Researcher: The target is an LtfC/p132/Gp6 beta-sandwich domain-containing protein: MASVQNLFDPTVQRALPLSKGGDLRFSVIDDRTDPPTPWPAGTVGIAEIENGEELLVFNGELIEGRLDFVLNNERTDAVPATTTKNKVRWTLRIAFASDPTTEIPVYEGPIYRGPYG

The starting binder is a nanobody: EVQLVESGGGLVQPGGSLRLSCAASGRTFSIIVMAWFRQAPGQEREFVAGIVWLSGRTLYADSVRGRFTNSRDNSKNTLYLQMNSLRAEDTAVYYCAANDPNDSGSIRPLSMYAYWGQGTLVTVSS

A model of the two together, with the target as the first chain:
């Protein structure tokens, strides 16, 4: 489970773990409280992968107060792991319906692939 | 449903500039990505520039990078393409496109886009 940042927190550095042939599924929750608070209705989340001249975009689905993401392998299998020569990276941002022009960066980081790709 | 209307095309001399506009109406809240494509006679429709609506992040075709600038005005639901240093090979019908919220993946392929405008003609005469 990933937490959201507020305006006073730095963007969380996090590797995105991709596996060849496998979908990556995860949820973003608002865990600034205990227990976590549901995201407001109309909240939008977007994951982006920058791979050189390619830009991939994945929309989060708001389900029961969570933003659920599916990064399907059909779209991500060609994305290489980040290396010193390969500057591919990803970000995740959210926006609230109450202020949809103000996006909040939540995660950014490298692409990680295990030994089997 | 989303409706897209392009404007701003016309005749211009090489080296000149034009600014294209694409006004979006309907369910514009659900737009995630918008893009410009172009089609010259006898050619396939090709990607020109794309923009992620919320972040403003843009991607350009190599042939236009440094000459064209994609931008948005969220208050008017309008996408702009500023075209500078125009060349004869930029002559084409320019189309505005938007994705469906359920679409995901690379923003370059035509298959990413569910909604299309009718196009606006840009002619660069030598």
């Amino acid at each position: 489970m990933a937490s959201v940042q507020n305006l006073f927190d730095p963007t969380v550095q996090r590797a995105l773990p991709l596996s060849k042939g496998g979908d990556l599924r995860f949820s973003v929750i608002d865990d600034r409280t205990d227990p976590p608070t549901p995201w407001p209705a109309g909240t939008v989340g977007i994951a982006e992968i920058e791979n050189g001249e390619e830009l991939l975009v994945f929309n989060g689905e708001l389900i029961e107060g969570r933003l659920d993401f599916v990064l399907n392998n059909e779209r991500t299998d060609a994305v290489p792991a980040t290396t010193t020569k390969n500057k591919v990276r990803w970000t995740l941002r959210i926006a609230f319906a109450s202020d949809p022009t103000t996006e909040i960066p939540v995660y950014e980081g490298p692409i990680y692939r295990g030994p089997y790709g | 449903e989303v409706q897209l209307v392009e404007s701003g095309g016309g005749l211009v001399q090489p080296g000149g500039s034009l600014r294209l506009s694409c006004a979006a109406s309907g369910r514009t809240f659900s737009i995630i990505v918008m893009a410009w494509f172009r089609q010259a006679p006898g050619q396939e429709r090709e990607f020109v520039a794309g923009i992620v609506w919320l972040s403003g992040r843009t991607l350009y075709a190599d042939s236009v990078r440094g000459r064209f600038t994609n931008s948005r005005d969220n208050s008017k639901n309008t996408l702009y393409l500023q075209m500078n240093s125009l060349r004869a090979e930029d002559t084409a019908v320019y189309y505005c496109a938007a994705n469906d919220p359920n679409d995901s993946g690379s923003i370059r392929p035509l298959s990413m886009y569910a909604y299309w405008g009718q196009g606006t003609l840009v002619t660069v005469s030598s």

Where do they meet?

Modeller: The nanobody's CDR2 lies across target strands bearing Ile46, Glu48, Glu50 and Arg93, while CDR3 follows the stretch from Glu53 to Asn59 and reaches the helical residue Arg75. Numbering is sequential along each chain, not by an antibody scheme. All structures and binding effects here are predictions from evaluating modelled interfaces, not measurements.

Researcher: The first candidate carries R108A. What does it do?

Modeller: In CDR3, Arg108 rests against the target's Glu53 and hydrogen-bonds to its backbone. With alanine, the candidate ranks level with its parent, the best design so far, which stays. Ala108 makes no lasting contact, and the binder's Ser106 loses its hydrogen bond to the target's Glu54, so these interactions appear dispensable.

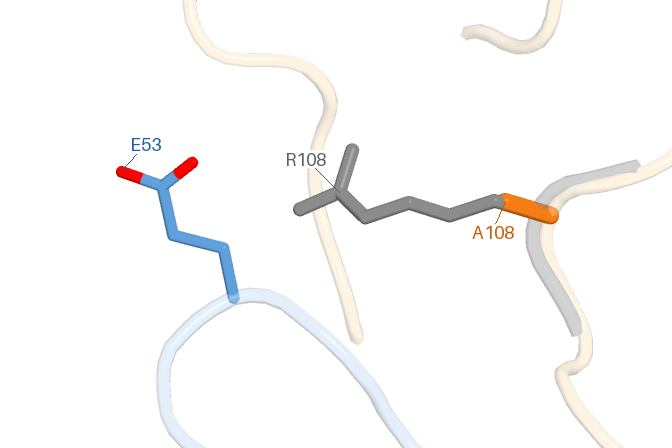
R108A beside the target's Glu53, with the old side chain gray, the new one orange and target residues blue. These views use one predicted model apiece and draw its polar contacts as dashes; some don't hold up in repeat predictions, and the text doesn't count them.

Researcher: And S55T, in CDR2?

Modeller: Ser55 hydrogen-bonds to the target's Glu48 and touches Arg93. The ranking is essentially unchanged, so serine stays. Threonine preserves the bond and adds contact with Glu48 and Glu103, suggesting that its extra methyl group fits but contributes little.

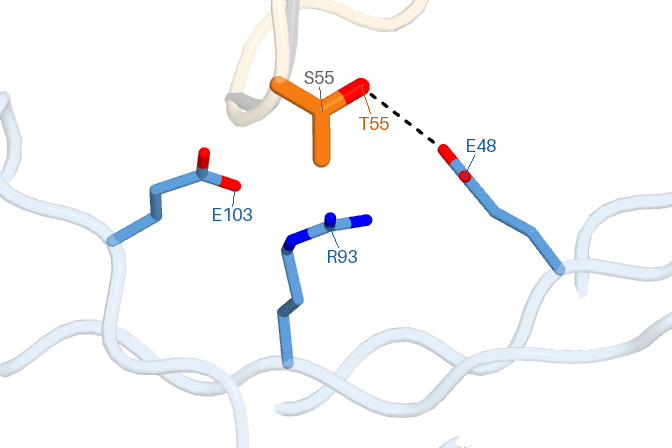
S55T with the target's Glu48, Arg93 and Glu103.

Researcher: What about R108H, replacing the arginine beside the target's Glu53?

Modeller: That candidate ranks far lower, and its placement on the target is uncertain. Since alanine is tolerated, losing arginine is unlikely to be the cause. The ring may fit poorly, but there are no reliable contacts to show it.

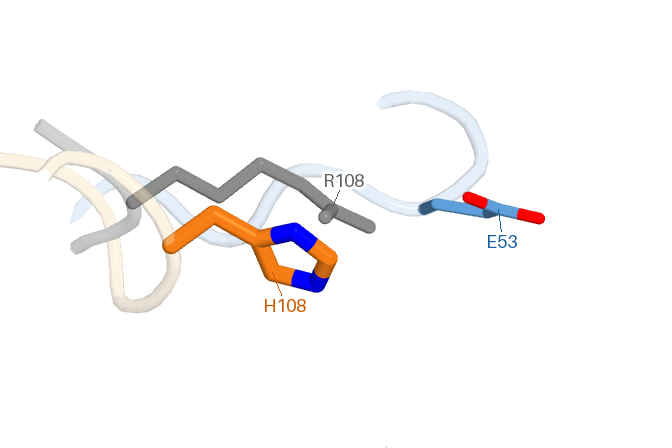
R108H near the target's Glu53.

Researcher: How does R57T fare?

Modeller: Arg57, in CDR2, forms salt bridges with the target's Glu48 and Glu50 and touches Leu55, but also lies near the positive Arg93. The mutation ranks higher and gives us a new parent. Thr57 hydrogen-bonds to Glu48 and keeps the Leu55 contact. The binder's framework Asp62 also no longer sits close to the target's Glu53. Relieving these like-charge pairings while keeping a polar link may outweigh the lost salt bridges.

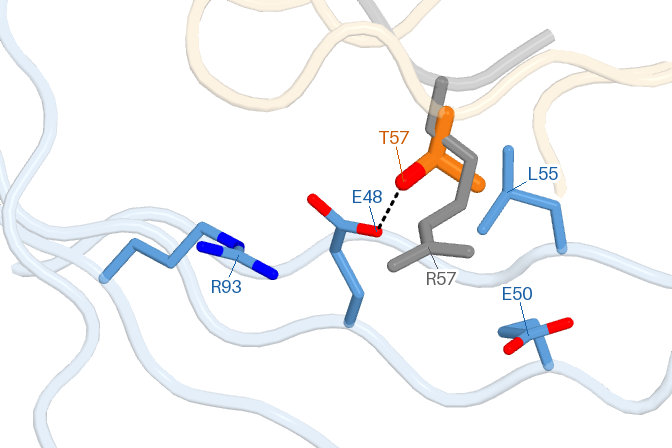
R57T among the target's Glu48, Glu50, Leu55 and Arg93.

Researcher: With Thr57 in place, what happens with G105T?

Modeller: Gly105, in CDR3, makes a backbone-to-backbone hydrogen bond with the target's Val57. Threonine ranks much lower, with no dependable binding arrangement. A branched side chain may crowd the strand or prevent a loop shape that glycine adopts easily.

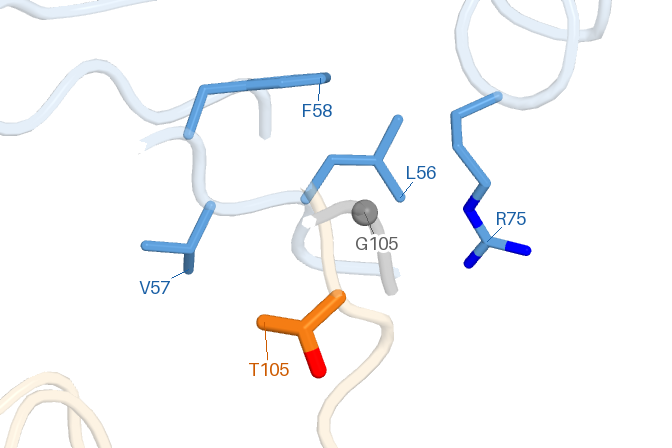
G105T with the target's Leu56, Val57, Phe58 and Arg75.

Researcher: What does I32A do in CDR1?

Modeller: Ile32 leans against the target's Ile46 and Asn59. Shortening it leaves the rank about where it is, and the parent stands. Alanine only grazes Ile46, Val57 and Asn59, so the larger side chain's packing seems to matter little.

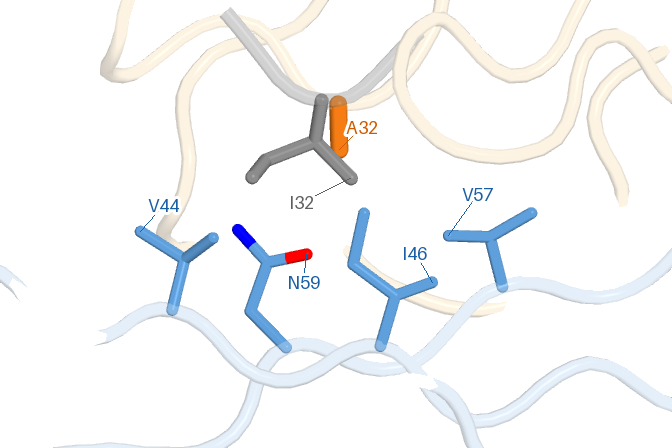
I32A facing the target's Val44, Ile46, Val57 and Asn59.

Researcher: How about L54F together with G105D?

Modeller: Leu54, in CDR2, sits against the target's Ile46, Arg93, Ile94, Ala95 and Glu103, while Gly105 bonds to the Val57 backbone. The pair ranks far below the parent. Phe54 retains Ile46 and Ala95 and reaches Pro100, but loses the rest. Asp105 keeps the backbone bond and gains a salt bridge with Arg75. The threonine result makes replacing glycine a suspect, but the two mutations cannot be separated.

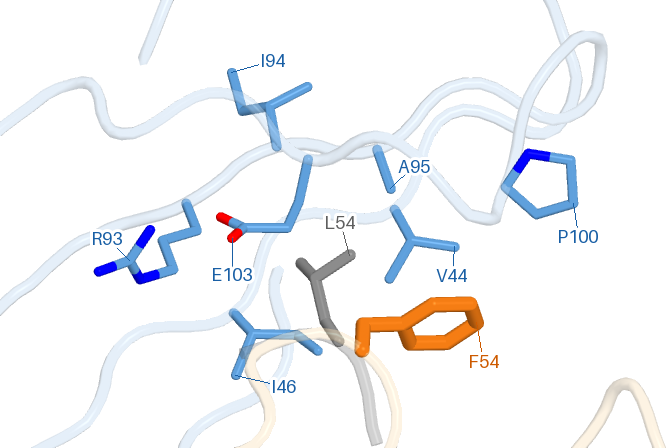
L54F with target residues including Ile46, Arg93, Ala95 and Pro100.

Researcher: And R108N?

Modeller: In this parent, Arg108 bonds to the target's Glu53 backbone and forms a salt bridge with Glu54. The candidate ranks about equally, so arginine remains. Asparagine merely brushes both glutamates, again suggesting that positive charge is optional here.

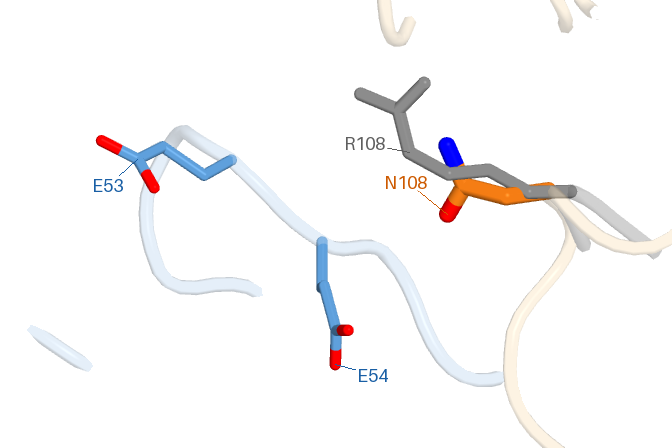
R108N beside the target's Glu53 and Glu54.

Researcher: What comes of T57L?

Modeller: Thr57 hydrogen-bonds to the target's Glu48 and touches Leu55. With leucine, the design ranks much lower. Both interactions give way to contact with Glu50. Arginine and threonine can each donate a hydrogen bond to Glu48, whereas leucine's side chain cannot, which probably makes it a poor match for this acidic patch.

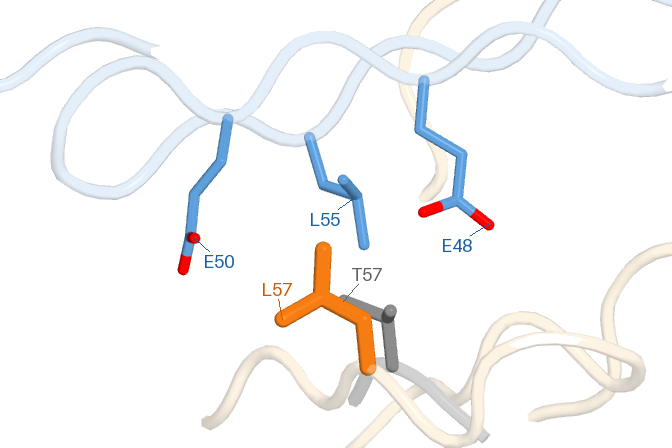
T57L with the target's Glu48, Glu50 and Leu55.

Researcher: What if I32L is combined with S106A?

Modeller: Ile32 contacts the target's Ile46 and Asn59, and Ser106, in CDR3, only skims Glu54, Leu55 and Leu56 in this parent. The rank hardly moves, and neither mutation is kept. Leu32 finds no consistent partner, while Ala106 skims the same residues as serine. Both side chains look peripheral.

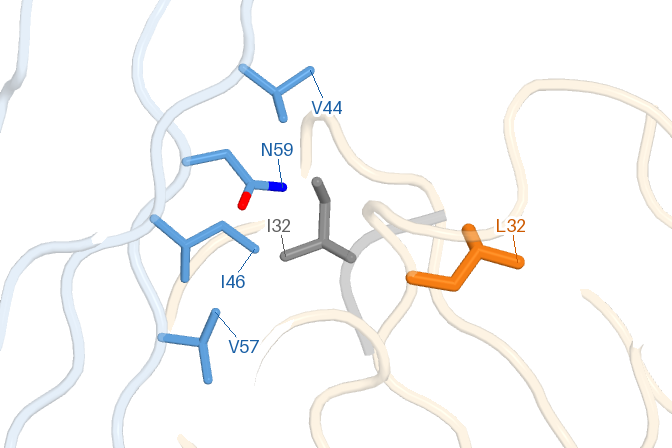
I32L near the target's Val44, Ile46, Val57 and Asn59.

Researcher: How does G105N compare, at the glycine bonded to the target's Val57?

Modeller: It ranks far lower. Asn105 hydrogen-bonds to the Val57 backbone and to Asn72, and touches Phe58 and Arg75, but the backbone-to-backbone link is gone. The added contacts may not compensate for disturbing glycine's close fit to the strand.

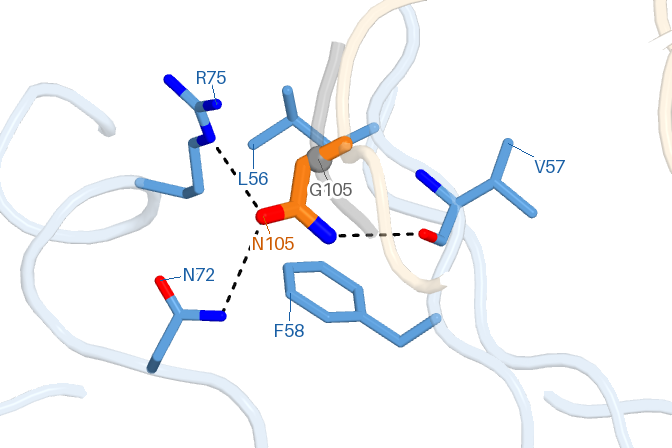
G105N with the target's Leu56, Val57, Phe58, Asn72 and Arg75.

Researcher: What about S55N with I107A?

Modeller: Ser55 bonds to the target's Glu48 and touches Arg93. Ile107, in CDR3, pairs its backbone with Leu55 and lays its side chain over Leu55 and Val57. This candidate ranks much lower, and the prediction cannot place it reliably. Alanine would remove hydrophobic packing and asparagine could disrupt the Glu48 bond, so either or both might be responsible.

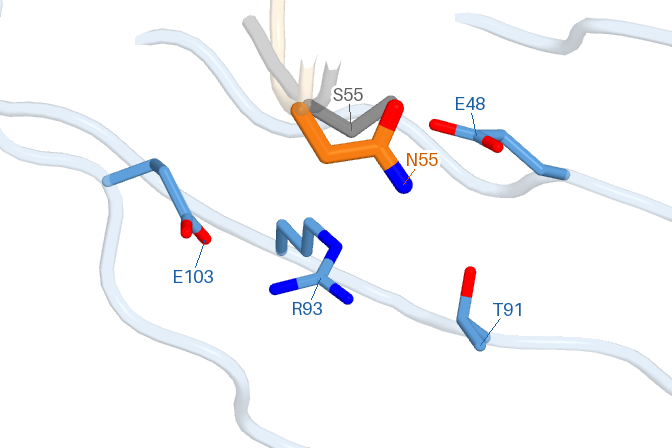
S55N, overlaid on the parent's pose, with the target's Glu48, Thr91, Arg93 and Glu103.

Researcher: And S55Y alone, at that serine beside the target's Glu48 and Arg93?

Modeller: Tyrosine ranks far lower, and the nanobody shifts. Tyr55 loses the Glu48 bond, instead bonding to the backbones of Val44, Arg93 and Ala95 and spreading over Ile46, Ile94 and their neighbours. The binder's Leu54 and Thr57 gain packing, but its Val52 leaves the target's Leu55 and its Asp62 approaches Glu53 again. The ring seems too large for the original fit, unlike serine or threonine.

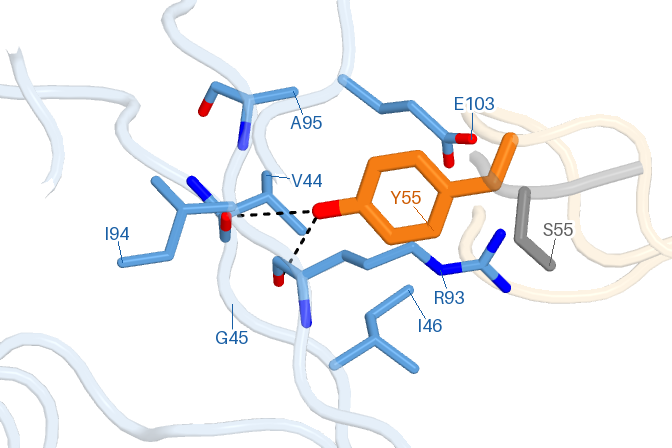
S55Y among target residues including Val44, Ile46, Arg93 and Ala95.

Researcher: What does S104Q do?

Modeller: Ser104, in CDR3, touches the target's Phe58, and its backbone hydrogen-bonds to Arg75. Glutamine ranks higher, so this becomes the parent. It keeps those interactions and adds hydrogen bonds to the side chain and backbone of Asn59. Its longer reach and amide group probably engage partners that serine misses.

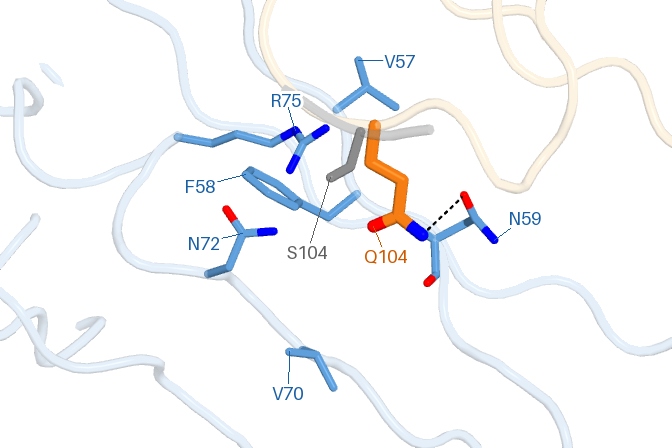
S104Q with target residues including Phe58, Asn59, Val70 and Arg75.

Researcher: With Gln104 next door, how does G105E fare?

Modeller: Gly105 still pairs with the target's Val57 backbone. The glutamate candidate ranks far lower and has no trustworthy docked structure. Although the target's Arg75 offers an opposite charge nearby, glycine's small size or flexibility appears to matter more.

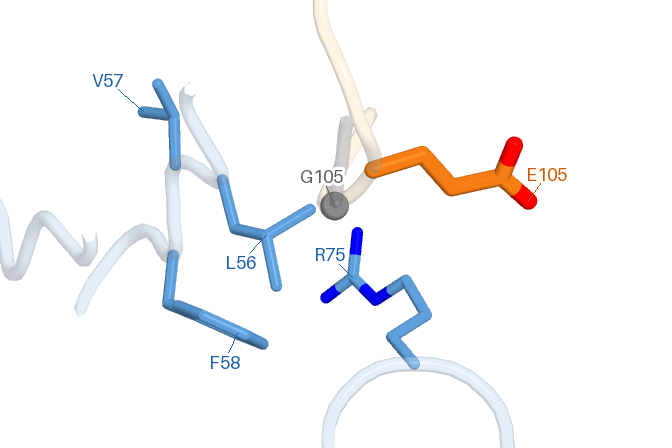
G105E near the target's Leu56, Val57, Phe58 and Arg75.

Researcher: What about P101G with P109S?

Modeller: Both are in CDR3. In this parent, Pro101 only brushes the target's Asn59, and Pro109 has no persistent target contact. Together the mutations rank higher, and both are kept. Gly101 and Ser109 touch no more than the prolines do, but the binder's Asp103 gains a salt bridge with the target's Arg75, and Gln104 gains a hydrogen bond to the Val70 backbone. Removing proline's constraints may let the loop settle better, though neither mutation can be credited alone.

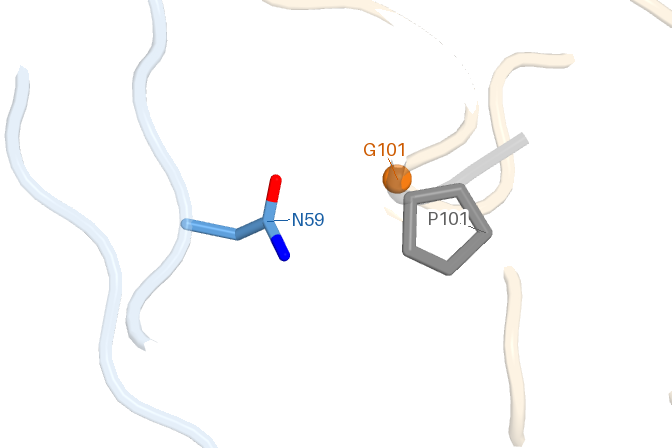
P101G beside the target's Asn59.

Researcher: Which design comes out on top?

Modeller: That last one, carrying R57T, P101G, S104Q and P109S. It ranks far higher than the starting nanobody, and its interface is predicted with confidence.

Its sequence is: EVQLVESGGGLVQPGGSLRLSCAASGRTFSIIVMAWFRQAPGQEREFVAGIVWLSGTTLYADSVRGRFTNSRDNSKNTLYLQMNSLRAEDTAVYYCAANDGNDQGSIRSLSMYAYWGQGTLVTVSS

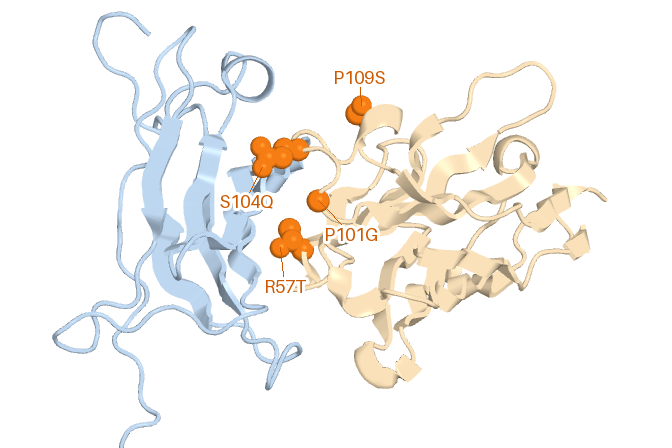
The final complex, with the target pale blue, the binder pale orange and side chains that differ from the start as orange spheres.

Researcher: So what does this target want from a binder?

Modeller: The predictions favor a CDR3 that pairs with the target's Leu55 and Val57 through the backbones of Ile107 and Gly105. Position 105 looks best as glycine, since every candidate replacing it ranks far lower. Ile107 covers hydrophobic surface, although its side chain is never changed alone. Glutamine at 104 reaches the target's Asn59 and Val70, and Asp103 pairs with Arg75 once glycine and serine replace the prolines at 101 and 109.

In CDR2, they favor small hydroxyl side chains facing the target's Glu48: serine or threonine at 55, and threonine at 57. The binder's Val52, Leu54 and Leu59 supply the surrounding packing. Positions 32 and 106 seem forgiving, and 108 accepts alanine or asparagine.

They argue against tyrosine at 55, leucine at 57 and histidine at 108, and against arginine at 57, close to the target's Arg93. Extra contacts seem to help when the existing fit is preserved, and not when they come at the cost of the strand pairing or the bonds to Glu48.